Interviewer: How does a small protein grip a surface that mixes positive charges, polar loops and exposed greasy side chains? That is the problem at this site on a bacterial DUF5329 domain-containing protein.

The target is: MKHVKLLSVVTLLLPLYGYASDLNPETEKQINHLLSFVSASSCKFMRNSTWHEATDAADHIKKKYDYVLGKGLVDTPEDFIKYSATKSSLSGRKYKVKCGAEPEIESSEWLLTELALFRSTEK

The starting minibinder is: MKNIFEDLLAEMKRRYEEKMEKANRAKSGDEKKSIVDQLIDMMDDYYIELQTLVLRHPGEIDEDIKDIVDEIKDVIISGVKDLEKILQ

Predicted starting complex, target first:
């Protein structure tokens, strides 16, 4: 009895407790794709009526993602878009994106379109 | 730990004062509006930084650190409200 109290129980608990992320691996892959899609774009991103380069926008969205993921608010890539890439939590202003000669659109619409394309190529 | 939050507050206040001085020297209403919008955006960034720091240190926030965290929140939230009034 005393000799059995050990490693077996600890081993079972460590894998469950030690996960770096609670997300489904496919969800995590799709979110990482969207983050890379932002950072690698040649687009400009509007936040609070202020234009940002793609790398700055991606960094901002990543910080919001880390926070909302840590709060357990993200179960799907759509949750990521909704909570991290749609609008400022302080001002309520919607994020916009402008790519070359294309009309500016909401960043959420832009990302939802890419999510759909990415999912179609995974099949 | 306390030093991280004190540094955040000090940096935020310094940058706010610098940009607000530029806004007060603006030569047009459009220039002033742009600088004020940048201030709101900067405060948005600091709010996320604060949230991330608090999330990562849930058991390490004593009363002294909580007071500093509350001050940072108050400066951000009330500051954004005041900046929005300038824009109307």
């Amino acid at each position: 009895m005393k000799h059995v109290k050990l490693l077996s129980v600890v081993t079972l608990l460590l894998p469950l407790y030690g996960y770096a992320s609670d997300l489904n691996p496919e969800t995590e892959k799709q979110i990482n794709h969207l983050l890379s899609f932002v950072s690698a774009s040649s687009c400009k991103f509007m936040r609070n009526s202020t234009w940002h380069e793609a790398t700055d926008a991606a960094d901002h969205i990543k910080k919001k993602y880390d926070y909302v993921l840590g709060k357990g608010l993200v179960d799907t890539p759509e949750d990521f878009i909704k909570y991290s890439a749609t609008k400022s939590s302080l001002s309520g202003r919607k994020y916009k994106v402008k790519c070359g000669a294309e009309p500016e659109i909401e960043s959420s619409e832009w990302l939802l379109t890419e999510l759909a394309l990415f999912r179609s190529t995974e099949k | 730990m306390k030093n991280i939050f004190e540094d955040l507050l000090a940096e935020m206040k310094r940058r706010y004062e610098e940009k607000m001085e530029k806004a007060n020297r603006a030569k047009s209403g459009d220039e002033k509006k742009s600088i004020v919008d940048q201030l709101i955006d900067m405060m948005d960034d600091y709010y996320i930084e604060l949230q991330t720091l608090v999330l990562r240190h849930p058991g390490e926030i004593d009363e002294d650190i909580k007071d500093i965290v509350d001050e940072i929140k108050d400066v951000i939230i009330s500051g954004v409200k005041d900046l929005e009034k300038i824009l109307q």

Designer: Its second helix supplies most of the contacts. All structures and changes in binding here are computed, and none is measured. Each round makes swaps in the binder and is compared with the working design, the best so far.

Interviewer: Take Gln51→Trp. That glutamine rests against the target's Tyr67.

Designer: Predicted binding is stronger, so this becomes the working design. Tryptophan keeps that contact and adds the target's Lys64 and Ser89, probably because its broad ring covers more surface.

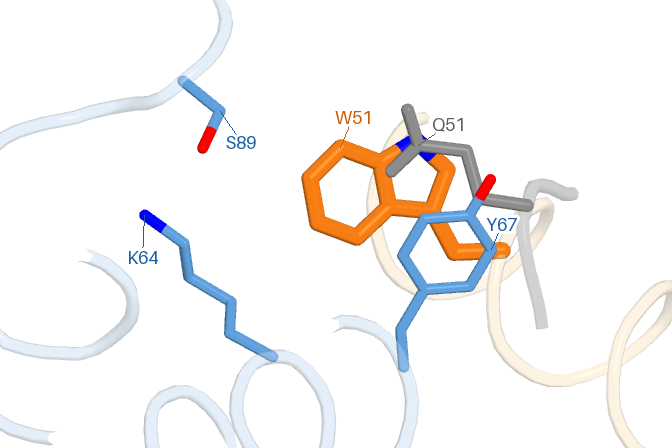
Gln51→Trp beside the target's Lys64, Tyr67 and Ser89, with the old side chain gray, the new one orange and target residues blue. These views use one predicted model apiece and draw its polar contacts as dashes; the discussion ignores those that don't recur across predictions.

Interviewer: And Asp41→Val/Glu49→Asp? Asp41 forms a salt bridge with the target's Arg47, hydrogen-bonds to its Asn48 and His52, and touches its Thr50. Glu49 pairs with the target's Lys63.

Designer: A large predicted loss, with no reliable placement of the binder. Valine cannot maintain that polar network, a plausible cause, though the shorter acid at 49 may contribute.

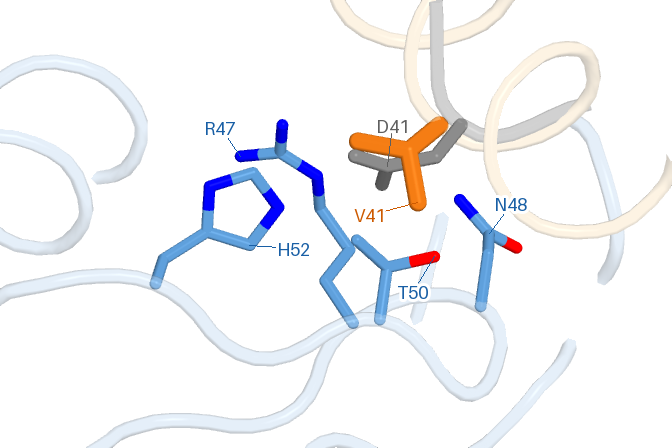
Asp41→Val, overlaid on the earlier pose, with the target's Arg47, Asn48, Thr50 and His52.

Interviewer: Ile40→Gln/Asp41→His changes the same aspartate, plus an isoleucine touching the target's Asn48.

Designer: It ranks far lower, and the pose is again uncertain. Histidine can hydrogen-bond but lacks the negative charge. Both rounds suggest the aspartate matters, although neither changes it alone.

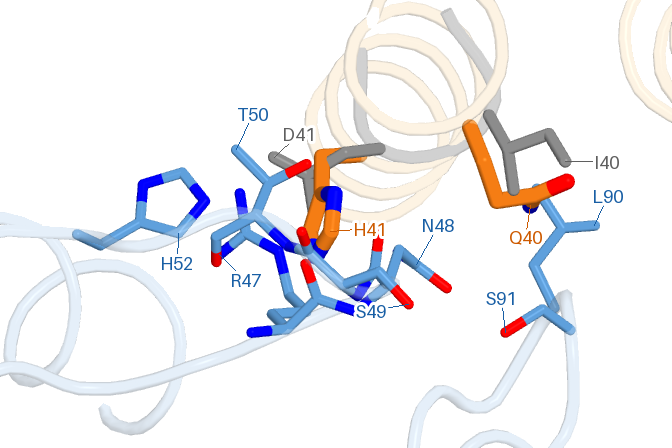
Ile40→Gln/Asp41→His, overlaid on the earlier pose, near the target's Arg47, Asn48, Thr50 and His52.

Interviewer: What about Trp51→Glu, replacing the ring against the target's Lys64, Tyr67 and Ser89?

Designer: Predicted affinity decreases sharply. Of those partners, glutamate keeps only Tyr67, now with a hydrogen bond. Lost coverage probably hurts, as may putting a charge where the ring lay.

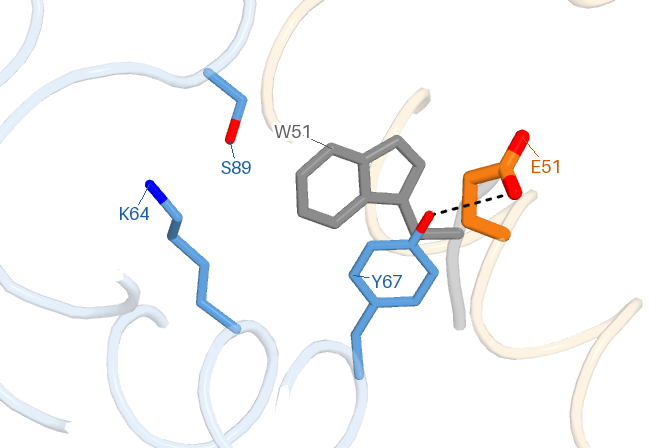
Trp51→Glu with the target's Lys64, Tyr67 and Ser89.

Interviewer: Ile48 lies against the target's His60, Lys63 and Lys64. How does Ile48→Ser fare?

Designer: It ranks lower. Serine reaches only the target's Lys63. Lysines have greasy stems beneath their charged tips, and serine is probably too small to cover them.

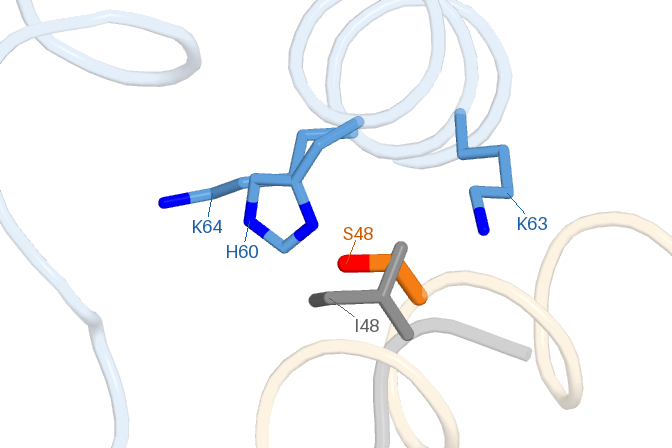
Ile48→Ser with the target's His60, Lys63 and Lys64.

Interviewer: Ile48→Tyr/Pro58→Arg changes that isoleucine and a loop proline with no lasting hold on the target.

Designer: A predicted gain, and both swaps carry forward. Tyrosine keeps isoleucine's partners, reaches the target's Tyr67 and hydrogen-bonds to its Ser89. The binder's Asp45 trades the target's Arg47 for Lys63. Arg58 makes no persistent contact here, so tyrosine is the likelier contributor, though it isn't isolated.

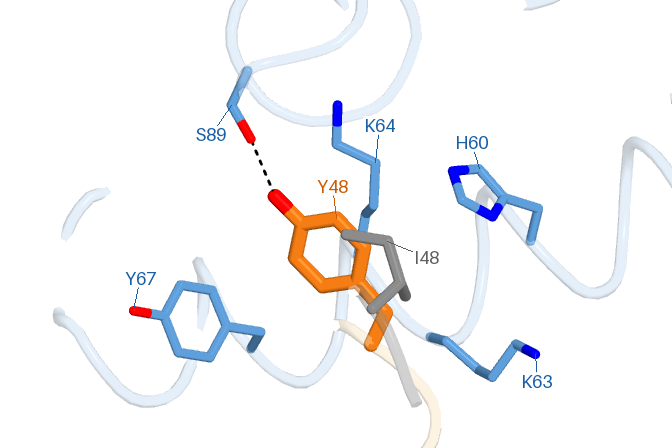
Ile48→Tyr with the target's His60, Lys63, Lys64, Tyr67 and Ser89.

Interviewer: Consider Asp37→Asn/Glu49→Ser/Val80→Met. Asp37 touches the target's Ser49 and pairs with its Arg93, Glu49 pairs with its Lys63, and Val80, on the third helix, meets its Leu90.

Designer: Predicted affinity increases, and all three join the working design. Both salt bridges become hydrogen bonds to the same partners, while methionine keeps the leucine contact. Neutral groups may cost less to strip of water, or methionine may fit better, but the credit can't be divided.

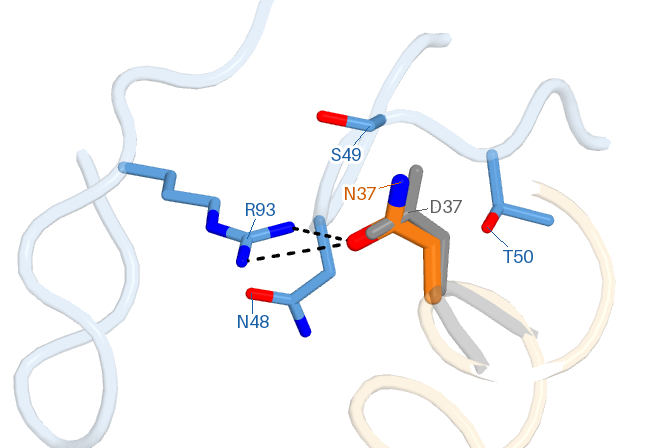
Asp37→Asn, with the old binder overlaid on the new pose, near the target's Asn48, Ser49, Thr50 and Arg93.

Interviewer: In Arg56→Lys/Ile72→Thr, neither original residue stays in contact with the target.

Designer: Predicted binding is essentially unchanged. The replacements don't engage it either, which probably explains the indifference. The working design stays.

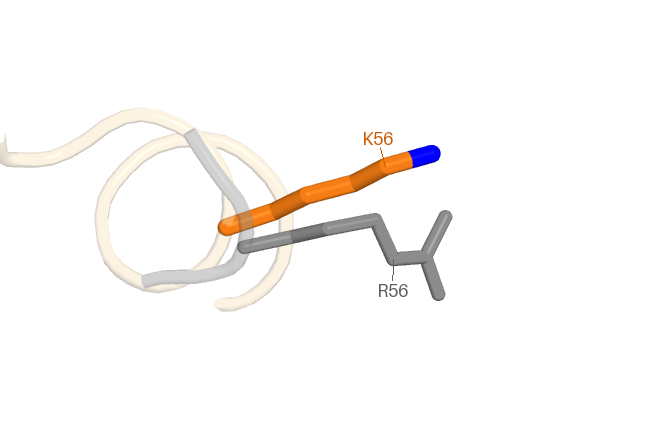
Arg56→Lys, with no target residue close enough to draw.

Interviewer: What of Tyr48→Val/Leu55→Met/Met80→Asn? Tyr48 spans the target's His60, Lys63, Lys64, Tyr67 and Ser89. Leu55 touches the target's Leu16 and Asp66, and Met80 its Leu90.

Designer: That brings a predicted loss. The pose shifts, and valine gives up the target's Tyr67 and Ser89. Met55 moves to the target's Tyr67 and Gly70, while Asn80 still meets its Leu90. Losing the ring is a plausible cause, but any of the swaps could contribute.

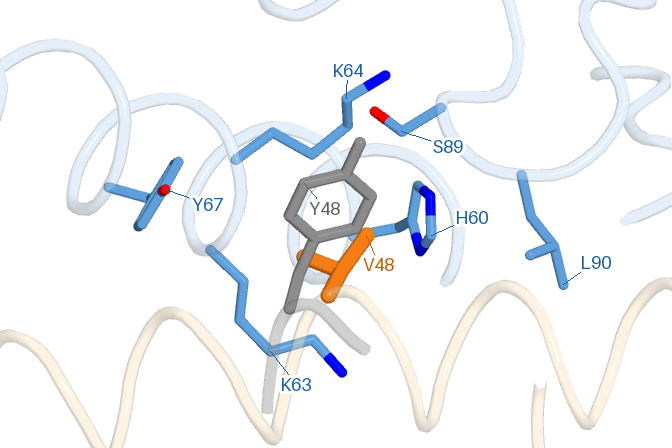
Tyr48→Val near the target's His60, Lys63, Lys64, Tyr67, Ser89 and Leu90.

Interviewer: And Tyr47→Leu/Trp51→Gln/Gly59→Ser? The binder's Tyr47 hydrogen-bonds to the target's Tyr67 and lies against both it and Leu90. Trp51 now touches the target's Leu16 and Tyr67, and Gly59 grazes its Tyr17.

Designer: Predicted binding is much weaker. Leucine retains only the target's Leu90, glutamine only its Tyr67, and serine holds nothing consistently. Removing both rings around that target tyrosine may be too much at once.

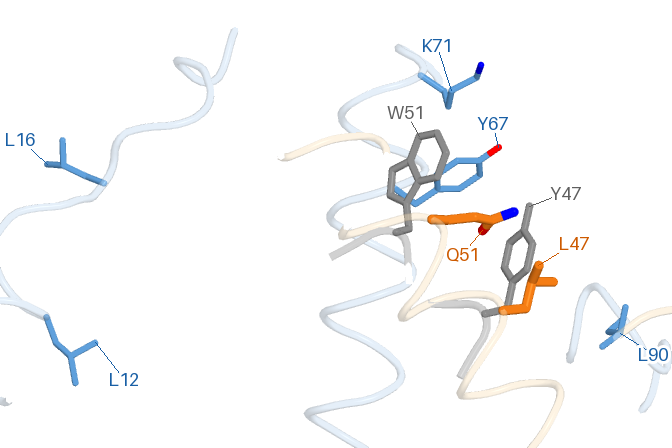
Tyr47→Leu/Trp51→Gln near the target's Leu16, Tyr67 and Leu90.

Interviewer: What does Tyr48→Val do alone, given the tyrosine's reach from the target's His60 to its Ser89?

Designer: The design ranks lower, which isolates the effect. Valine still touches the target's His60, Lys63 and Lys64, but the Tyr67 contact and Ser89 hydrogen bond disappear, and the pose shifts. The tyrosine's length and hydroxyl seem useful for bridging the target's helix and loop.

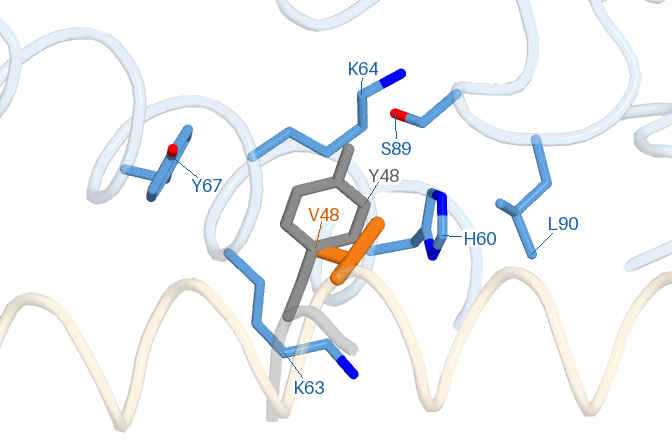
Tyr48→Val with the target's His60, Lys63, Lys64, Tyr67, Ser89 and Leu90.

Interviewer: Take Glu6→Gln/Leu55→Met/Met80→Asn. Glu6 has no regular partner on the target, Leu55 meets its Leu16 and Asp66, and Met80 its Leu90.

Designer: Predicted affinity decreases. In a shifted pose, neither Gln6 nor Met55 holds the target, and Asn80 only brushes its Leu90. The binder's Tyr47 loses that leucine, and its Asn37 loses the bond to the target's Arg93. Thinner nonpolar contact is a likely reason.

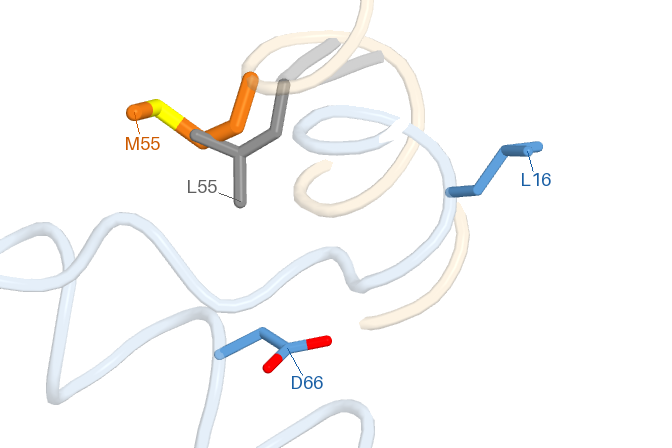
Leu55→Met with the target's Leu16 and Asp66.

Interviewer: How about Trp51→Gln/Thr52→Ser/Leu55→Met? Trp51 covers the target's Leu16 and Tyr67, Thr52 skims its Lys63, and Leu55 touches its Leu16 and Asp66.

Designer: It ranks about level, so the working design stands. Gln51 keeps the target's Tyr67, Met55 meets its Tyr67 and Gly70, and Ser52 touches its Lys63 and hydrogen-bonds to its Asp66. These contacts may compensate for the ring, so tryptophan appears replaceable in some settings.

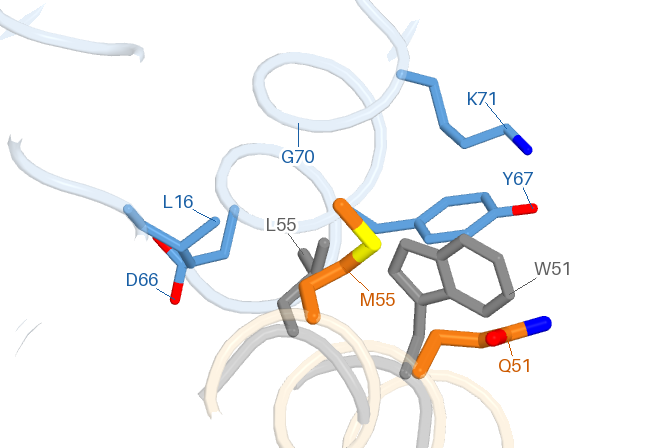
Trp51→Gln/Leu55→Met, with the old binder overlaid on the new pose, near the target's Leu16, Asp66, Tyr67 and Gly70.

Interviewer: Arg56→Lys/Met80→Asn combines a position without a target partner and the methionine on the target's Leu90.

Designer: Here predicted binding is weaker. Lys56 remains unengaged and Asn80 hardly reaches the leucine. Again the binder's Tyr47 and Asn37 let go of the target's Leu90 and Arg93, respectively. Since Arg56→Lys was tolerated earlier, I suspect the shorter, polar asparagine.

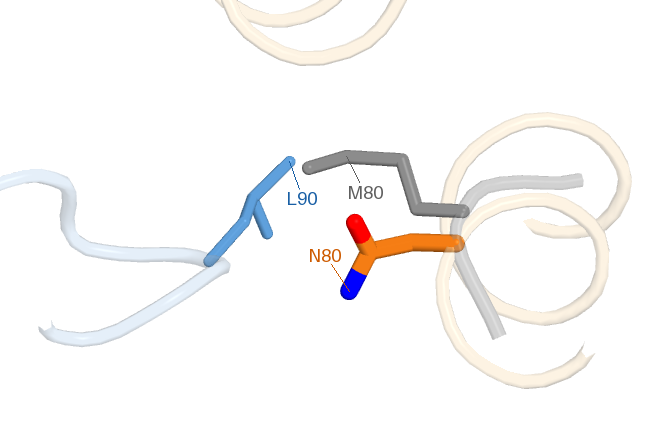
Met80→Asn with the target's Leu90.

Interviewer: Asp45→Ser/Arg56→Lys/Met80→Asn repeats those swaps and also changes an aspartate that hydrogen-bonds to the target's His60 and pairs with its Lys63.

Designer: The predicted loss is large. Serine merely grazes the histidine, and the salt bridge is gone. Only Asp45→Ser separates this from the previous round, so the extra drop points to those missing polar bonds.

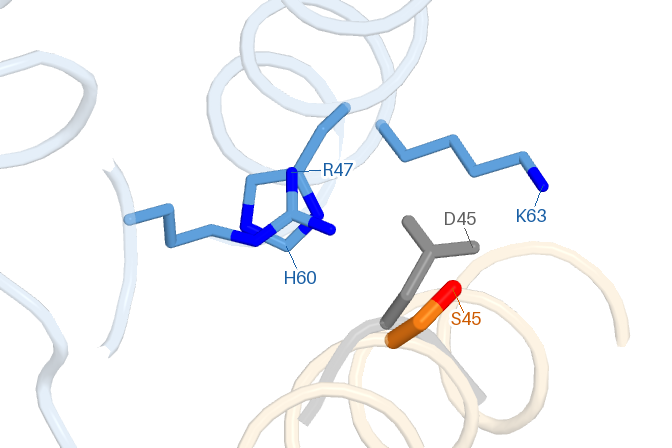
Asp45→Ser near the target's Arg47, His60 and Lys63.

Interviewer: And Tyr48→Val/Leu55→Met, replacing the bridging tyrosine and the leucine against the target's Leu16 and Asp66?

Designer: This ranks lower. The pose shifts, and valine again misses the target's Tyr67 and Ser89. Methionine finds the target's Tyr67, Gly70 and Lys71, apparently without making up for the ring.

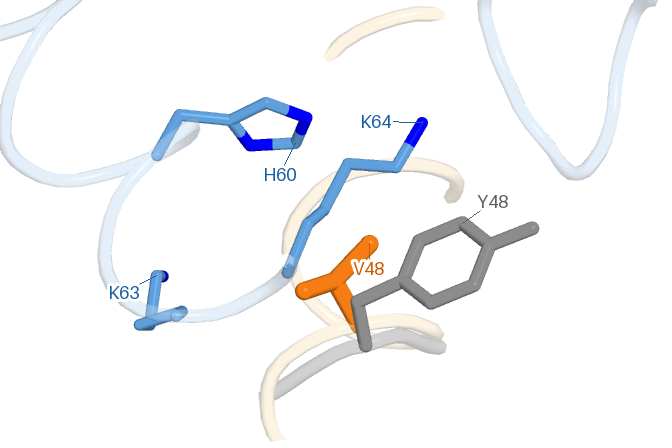
Tyr48→Val, with the old binder overlaid on the new pose, beside the target's His60, Lys63 and Lys64.

Interviewer: What happens with Tyr47→Asn/Val54→Ile/Arg58→Ile? Tyr47 engages the target's Tyr67 and Leu90, Val54 brushes its Leu13, and Arg58 now rests on its Tyr17.

Designer: Predicted affinity decreases. Asparagine keeps just a faint contact with the target's Leu90, and neither isoleucine finds a lasting partner. The missing ring may matter, but so may the lost contacts at the edge.

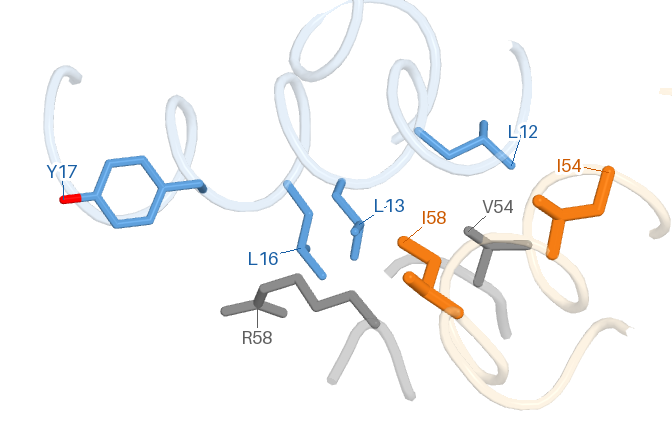
Val54→Ile/Arg58→Ile near the target's Leu13, Leu16 and Tyr17.

Interviewer: Consider Tyr48→Ala/Leu55→Asp/Met80→Arg. That replaces the bridging tyrosine, the leucine on the target's Leu16 and Asp66, and the methionine on its Leu90.

Designer: Predicted binding is far weaker. The pose shifts, and alanine scarcely reaches the target's His60, Lys63 and Lys64. Asp55 grazes the target's Gly70 and like-charged Asp66. Arg80 touches the target's Leu90 and hydrogen-bonds to its backbone, but lost packing and charge repulsion probably outweigh that.

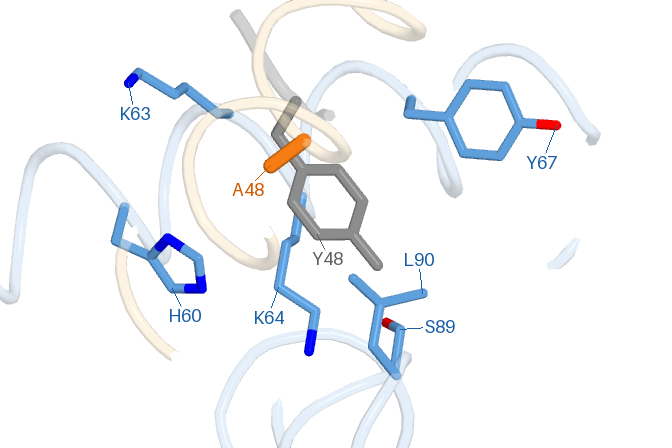
Tyr48→Ala near the target's His60, Lys63, Lys64, Tyr67, Ser89 and Leu90.

Interviewer: Which design is best overall?

Designer: The one from round seven, carrying Asp37→Asn/Ile48→Tyr/Glu49→Ser/Gln51→Trp/Pro58→Arg/Val80→Met. It ranks far higher than the start, with a confidently predicted interface.

Its sequence is: MKNIFEDLLAEMKRRYEEKMEKANRAKSGDEKKSIVNQLIDMMDDYYYSLWTLVLRHRGEIDEDIKDIVDEIKDVIISGMKDLEKILQ

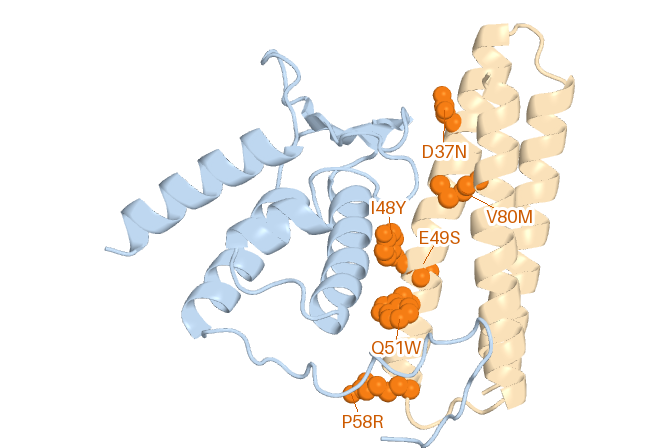
The final complex, with the target pale blue, the binder pale orange and side chains that differ from the start as orange spheres.

Interviewer: So what does this target want from a binder?

Designer: The predictions favor acids at binder positions 41 and 45, the first facing the target's Arg47, Asn48 and His52, the second its His60 and Lys63. The binder's Asp44 and Glu84 also make polar contacts, though neither is varied. Neutral hydrogen-bonding residues serve at 37 and 49.

They also favor rings around the target's Tyr67: tyrosine at binder position 48, probably tyrosine at 47, and tryptophan at 51, although glutamine can match it when neighbors change too. Methionine at 80 appears to suit the target's Leu90.

They argue against small side chains at 48, glutamate at 51 and removing the acid at 45. With less certainty, because those swaps never come alone, they also disfavor replacing Asp41, putting asparagine at 80 or placing an acid at 55, beside the target's Asp66.